# Single mutations in a nanobody directed at a Zn-ribbon OB-fold protein

The target is a Zn-ribbon domain-containing OB-fold protein from Actinomycetes.

Target sequence: MTSVLEHELLRDDILAIEPFRLIGTRCEPAGHVTFPRRDFCPTCHSADVENCDLPLDGTLETFTTVRQAPPGLAVPYMLGFVKLDGPVVLLSRIVGGDRVAPQIGARVHAIPYLLNSSGKELLAFAFELVEEDRNA

Starting nanobody, numbered sequentially along the chain: QVQLVESGGGLVQPRGSLRLSCAASGFTSRTSIMSWYRQAPGKEREMVSTINLYDDRTNYSDSVKGRFTISRDNAKNTVYLHMNSLKPEDTAVYYCNALSTRPVPWGQGTQVTVSS

Modelled complex:
Amino acid sequence: MTSVLEHELLRDDILAIEPFRLIGTRCEPAGHVTFPRRDFCPTCHSADVENCDLPLDGTLETFTTVRQAPPGLAVPYMLGFVKLDGPVVLLSRIVGGDRVAPQIGARVHAIPYLLNSSGKELLAFAFELVEEDRNA
Amino acid sequence: QVQLVESGGGLVQPRGSLRLSCAASGFTSRTSIMSWYRQAPGKEREMVSTINLYDDRTNYSDSVKGRFTISRDNAKNTVYLHMNSLKPEDTAVYYCNALSTRPVPWGQGTQVTVSS
């Protein structure tokens, strides 16, 4: 019996779970790829777009530790810009910093992740710092 | 692939306590949340508790807050559910599960029965 995820998705138009995917937009005329998924290309403004699955591996471009947040949000946590293996840069929570020291240029991998919003657990994503298999 | 085995269920009197265990094998860095669910006869499976494997943040359903505690032991790849002040309405099959990039199969669960 496979797991059926019983949590509400944060955004069901940009995220899928079985299998885990991040969903962006590719425009037909020029092939621009963007995230999140939209009904138009923000680069060329074409409405001739289709959904596309995004790479789940990337490189940490920048990061910061959030130490103050609205009530109900646990701190500290790390946010960072991730350059996916491809044209997309996105903002995400970064996890795994206790095990792998964060630094610019570090490899990261997308994972499903739960966010608490107003007392409700919502299924979203984060990027995990990847442990080096060998000497880097 | 992650495989999860629940244990520790049994028959207990009201206001009693029980500790459930969830042993994991094949654990990977791609698992972010471990969860306990339960299913009573004739009811839908419901979330009981979660623990975030990156920051140890926990969450509980309202029906168990203050009575149940989820915890883990990284050295043993084991997650626990400490159940106190048990009530007849806690009677159910308890399952653990994980949020991972790939679906994790449900196990057989462990039966908890609180006598009335």
């Amino acid at each position: 019996m496979t797991s059926v995820l019983e949590h509400e998705l944060l955004r069901d138009d940009i995220l899928a779970i079985e299998p885990f995917r991040l969903i962006g937009t590719r425009c037909e005329p020029a092939g621009h790829v963007t995230f999140p998924r939209r009904d138009f290309c923000p680069t060329c403004h074409s409405a001739d777009v289709e959904n596309c699955d995004l790479p789940l591996d990337g490189t940490l471009e920048t990061f910061t530790t959030v130490r103050q947040a609205p009530p109900g949000l646990a701190v500290p946590y790390m946010l960072g810009f991730v350059k996916l293996d491809g044209p997309v840069v996105l903002l995400s929570r970064i996890v795994g910093g206790d095990r792998v020291a964060p630094q610019i240029g570090a490899r990261v991998h997308a994972i499903p992740y739960l966010l608490n919003s107003s007392g409700k657990e919502l299924l979203a994503f984060a990027f995990e710092l990847v442990e080096e298999d060998r000497n880097a | 692939q992650v495989q999860l085995v629940e244990s520790g269920g049994g028959l207990v009197q009201p206001r009693g306590s029980l500790r459930l265990s969830c042993a994991a094998s094949g654990f990977t860095s791609r698992t972010s949340i471990m969860s306990w669910y339960r299913q009573a006869p004739g009811k839908e499976r419901e979330m009981v508790s979660t623990i975030n494997l990156y920051d140890d943040r926990t969450n509980y359903s309202d029906s168990v807050k203050g009575r149940f505690t989820i915890s883990r032991d990284n050295a043993k790849n084991t997650v626990y559910l400490h159940m106190n002040s048990l009530k007849p309405e806690d009677t159910a099959v308890y399952y653990c599960n994980a949020l991972s990039t790939r679906p994790v199969p449900w196990g057989q669960g462990t039966q908890v029965t609180v006598s009335s």

All structures and effects on binding described here are computed predictions, not laboratory measurements.

## Trial 1: V104L

Once V104L is introduced into the binder's CDR3, the predicted interaction weakens. V104 only grazes target T2 and S3, and with leucine the binder cannot be placed reliably. Such marginal contacts do not explain the loss. The starting design remains the reference.

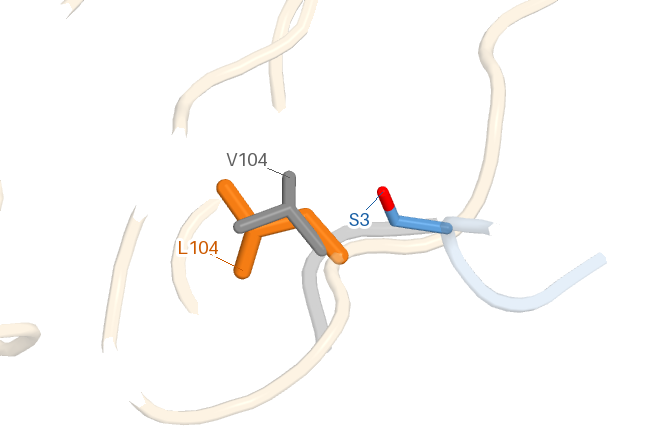
V104L overlaid on the reference pose near target S3, with the old side chain gray, the new one orange and target residues blue. Dashes in these pictures mark polar contacts in a single prediction; the text goes by what most predictions agree on, which may be fewer bonds.

## Trial 2: D55S

In silico, the D55S variant's affinity declines relative to the reference. D55, in CDR2, lightly touches target Y113, whereas the serine variant has no dependable pose. The carboxylate may matter more than this faint contact suggests, and it is retained.

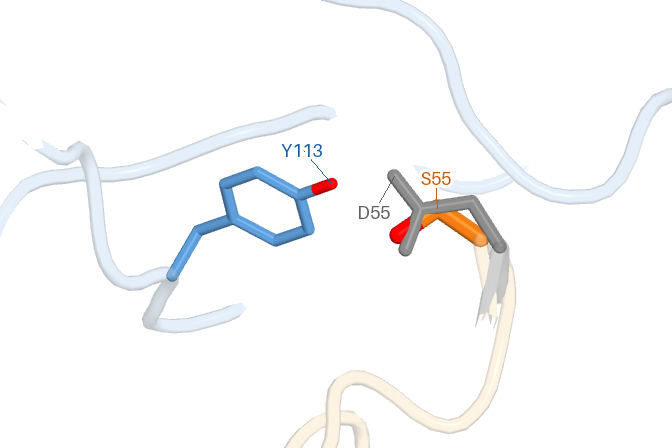
D55S overlaid on the reference pose, beside target Y113.

## Trial 3: Y54A

The Y54A variant is predicted to bind much more strongly and becomes the reference. In CDR2, Y54 lies against target V95, G96, I111 and E128 and hydrogen-bonds to E128. Alanine keeps only the V95 contact.

Meanwhile, binder S32 gains packing against target I111, and binder I33 against target P112 and Y113. Binder N52 loses its hydrogen bond to target Y113, and binder L99 leaves target Y113 and L114. Removing the bulky ring plausibly lets CDR1 settle against this target strand, outweighing the losses.

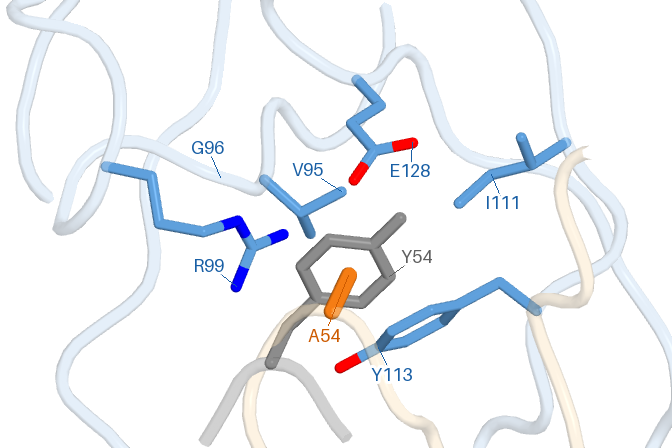
Y54A with target V95, G96, R99, I111, Y113 and E128.

## Trial 4: T101K

T101K is expected to improve binding and is carried forward. In CDR3, threonine's packing against target F20 gives way to a hydrogen bond between the backbones of K101 and F20. Binder R102 also meets target P19, while binder S32 loses its hydrogen bond to the target P112 backbone. Because the new bond uses main-chain atoms, lysine may help through loop shape more than charge.

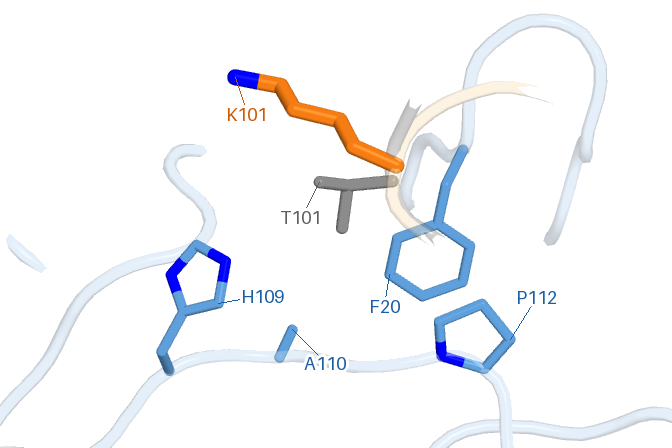
T101K with target F20, H109, A110 and P112.

## Trial 5: A54M

For modelled binding, A54M is very harmful. In the current reference, binder A54 contacts target V95 and E128, and its backbone hydrogen-bonds to target R99. Methionine yields no reliable pose, suggesting that a long side chain fits poorly here. Alanine stays.

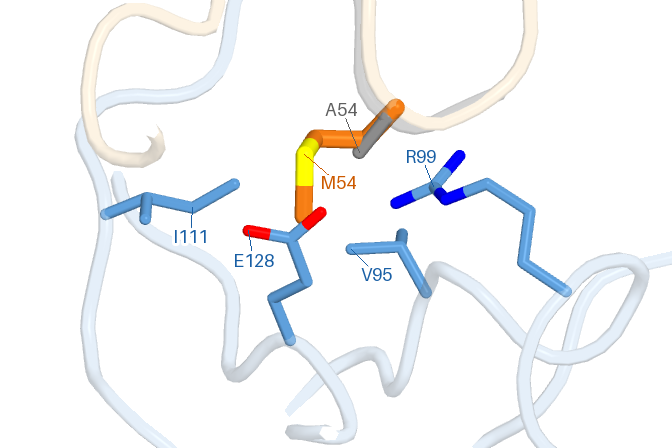
A54M overlaid on the reference pose, with target V95, R99, I111 and E128.

## Trial 6: L53Q

L53Q is predicted to leave the nanobody far less able to bind and is discarded. Neither residue at this CDR2 position contacts the target consistently, yet CDR3 loses the backbone bond to target F20 and packing against target P19 and V4.

New contacts form from binder R30, L99 and K101 to target R99, I17 and H109, respectively. Leucine may support the binder's own loop structure, so that a polar replacement disturbs the interface indirectly.

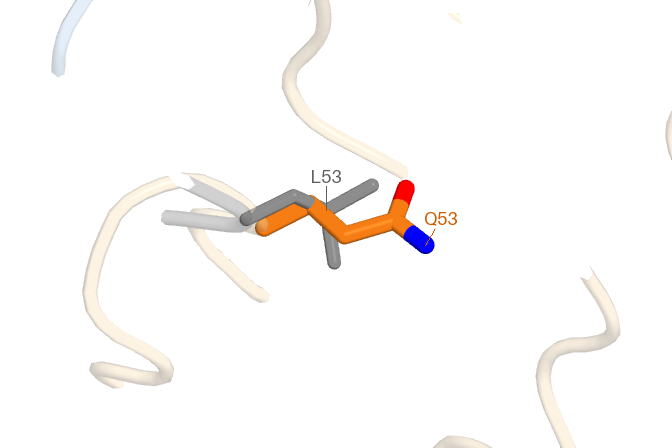
L53Q, with no target residue close enough to be drawn.

## Trial 7: K101S

Once K101S is introduced, the computed interaction weakens, so lysine is kept. Serine only brushes target P19 and F20, and the backbone bond to F20 disappears. Binder R102 and P103 lose their packing against target P19 and V4, although binder S32 regains its bond to target P112. Like threonine, serine appears less suited to the CDR3 shape that pairs with the target backbone.

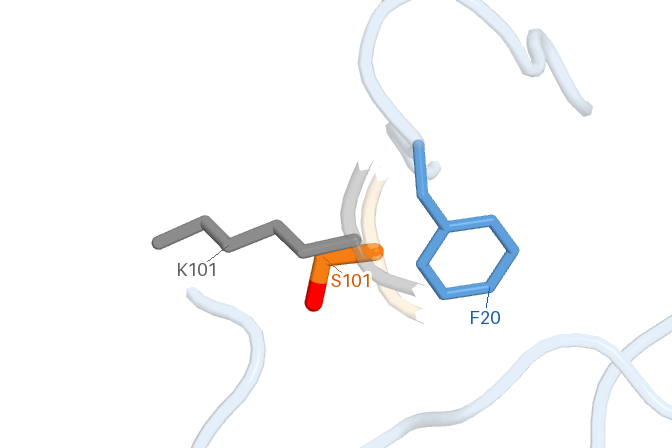
K101S with target F20.

## Trial 8: S100G

In silico, the S100G variant's affinity improves, making it the new reference. In CDR3, S100 makes glancing contact with target P112, and glycine does so with both F20 and P112. These contacts do not account for the gain. Glycine's backbone freedom might ease the pairing of neighbouring K101 with the target.

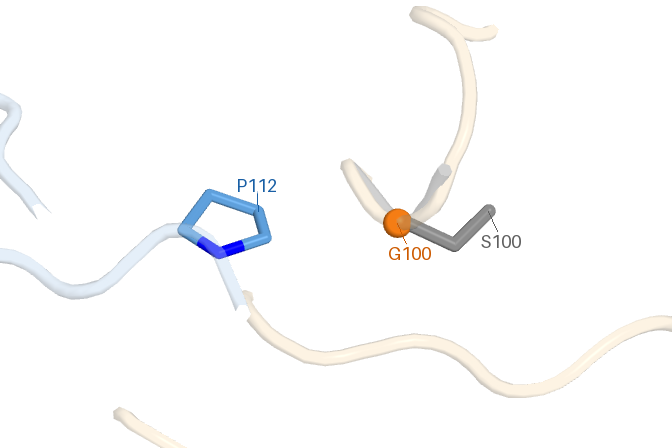
S100G with target P112.

## Trial 9: R57N

The R57N variant is predicted to bind about as strongly as the reference and is not adopted. R57, in CDR2, hydrogen-bonds to the target P76 backbone but sits near the similarly positive target R93. Asparagine removes both features and only skims target Y113 and L114.

Binder N59 gains contact with target N116, while binder S32 and Y37 lose packing against target I111 and E6. Relief of charge repulsion may offset the lost contacts.

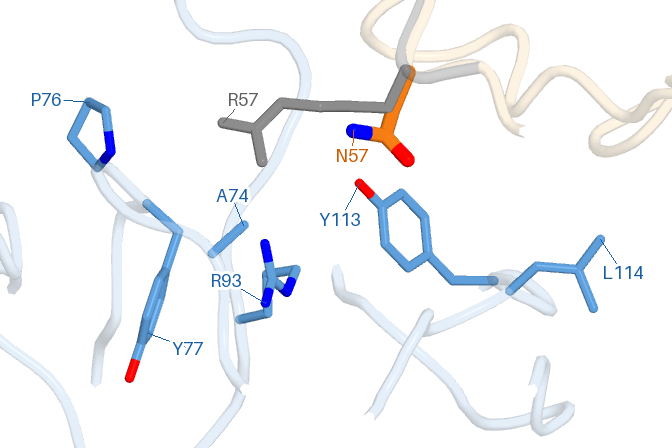
R57N with target A74, P76, Y77, R93, Y113 and L114.

## Trial 10: R57T

R57T is expected to leave binding essentially as is, and the reference stands. Threonine hydrogen-bonds to target Y113 instead of P76 and brings no charge near target R93. With neither neutral replacement helping, that repulsion seems not to be a major limitation.

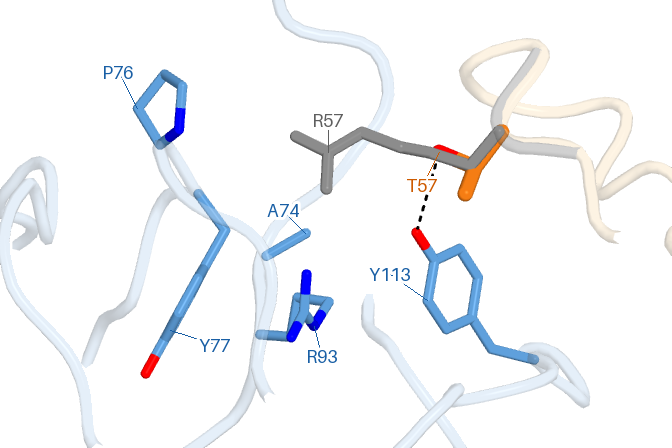
R57T with target A74, P76, Y77, R93 and Y113.

## Trial 11: A54F

For predicted binding, A54F is strongly detrimental and is rejected. Phenylalanine keeps alanine's contacts with target V95 and E128 and adds I111, but the backbone bond to target R99 is lost.

Binder R30 and D55 gain packing against target H109 and V95. Binder S32 trades packing for a hydrogen bond at target P112, and binder Y37 leaves target E6. As with tyrosine and methionine, bulk probably impairs the overall fit, even where it adds local contact.

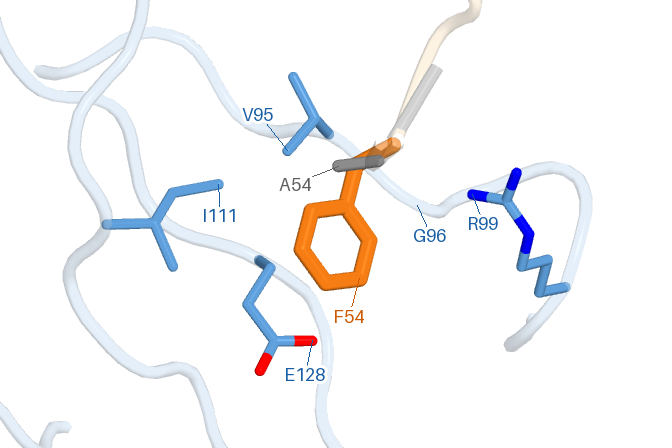
A54F with target V95, G96, R99, I111 and E128.

## Trial 12: K101H

K101H is predicted to leave the binder much less able to engage the target, so lysine remains. Histidine lacks the backbone bond to target F20 and scarcely reaches target E18. Binder S32 and L99 lose packing against target P112, as does binder Y37 against target E6.

Binder R30 and S32 gain hydrogen bonds to target H109 and P112, and binder R102 meets target E18, without compensating. All three alternatives to lysine lack the F20 bond, which supports its importance.

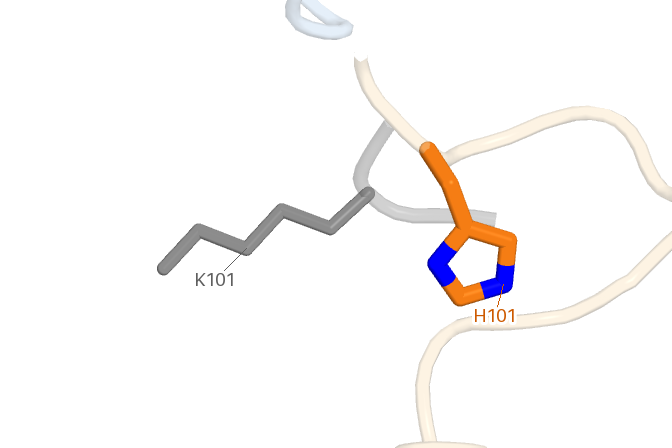
K101H, with the old binder overlaid on the new pose and no target residue near enough to draw.

## Trial 13: D55R

Once D55R is introduced, the modelled interaction weakens sharply, and the mutation is dropped. In the current reference, binder D55 both rests against and hydrogen-bonds to target Y113. The arginine variant cannot be positioned with confidence. Together with D55S, this suggests a preference for aspartate's short, negatively charged side chain.

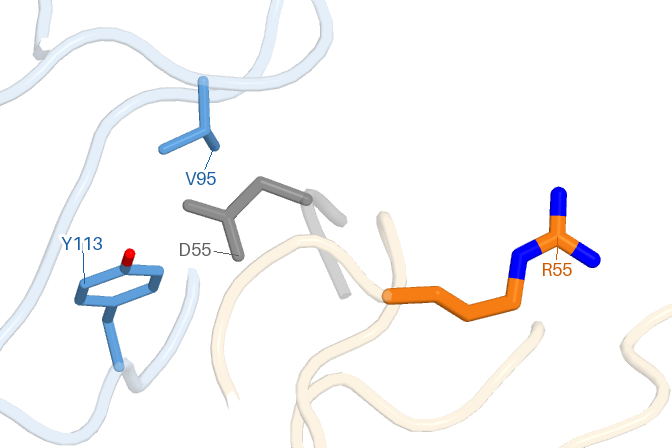
D55R overlaid on the reference pose, with target V95 and Y113.

## Trial 14: N52Y

In silico, the N52Y variant's affinity falls far below that of the reference, which is retained. N52, in CDR2, sits against target Y113 and L114 and hydrogen-bonds to the L114 backbone. No trustworthy pose emerges with tyrosine, whose ring is probably too large to replace a compact amide so close to the strand.

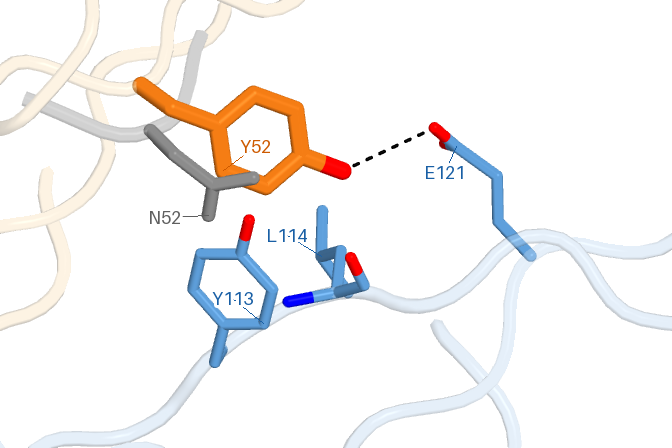
N52Y with target Y113, L114 and E121.

## Trial 15: R102M

The R102M variant is predicted to bind about as well as the reference and is not carried forward. In CDR3, methionine preserves arginine's contact with target P19 and adds E18, while binder S32 exchanges packing for a hydrogen bond at target P112. A long side chain appears sufficient here, with or without charge.

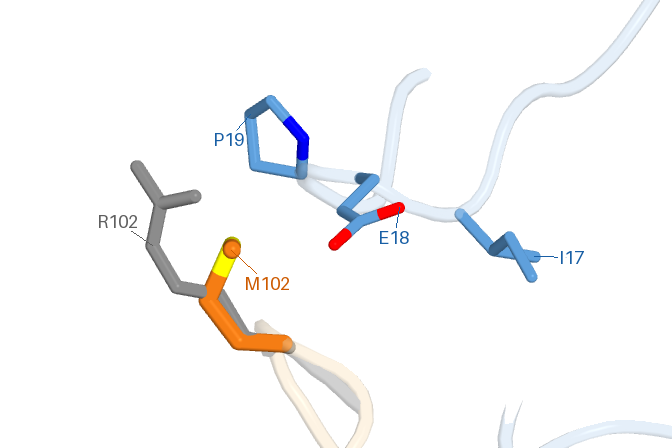
R102M with target I17, E18 and P19.

## Final design and target preferences

The best design is Y54A+S100G+T101K. It is predicted to bind far better than the starting nanobody, and its interface is modelled with confidence.

Final sequence: QVQLVESGGGLVQPRGSLRLSCAASGFTSRTSIMSWYRQAPGKEREMVSTINLADDRTNYSDSVKGRFTISRDNAKNTVYLHMNSLKPEDTAVYYCNALGKRPVPWGQGTQVTVSS

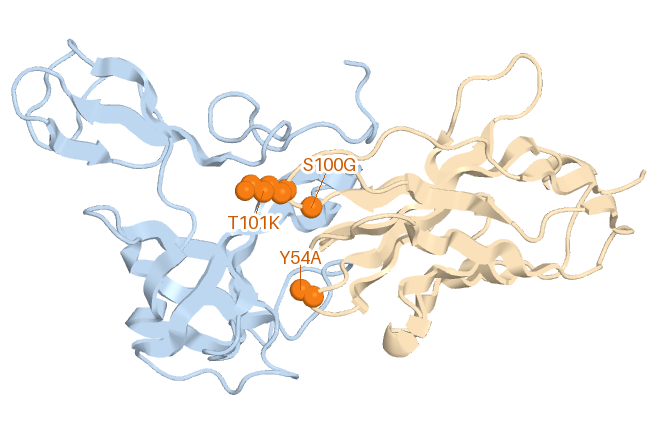
The final complex, with the target pale blue, the binder pale orange and the side chains changed by Y54A+S100G+T101K as orange spheres.

The predictions favor a binder that fits closely along target strand I111–L114, using S32 and hydrophobic I33 for packing and compact, polar N52 and D55 for hydrogen bonds. Binder T50 and N59 add bonds to target E121. Binder Y37, N97, L99, P103 and W106 engage the target's N-terminal loops, largely through nonpolar and aromatic packing. Of these positions, only 52 and 55 are probed by mutation.

The predicted gains come from a small side chain at binder position 54, glycine at 100 and lysine at 101, whose backbone pairs with target F20. Position 57 tolerates neutral polar residues, and 102 accepts methionine. The predictions disfavor bulk at 52 or 54, serine or arginine at 55, threonine, serine or histidine at 101, and leucine at 104. They also favor keeping hydrophobic L53, even though it makes no steady contact with the target.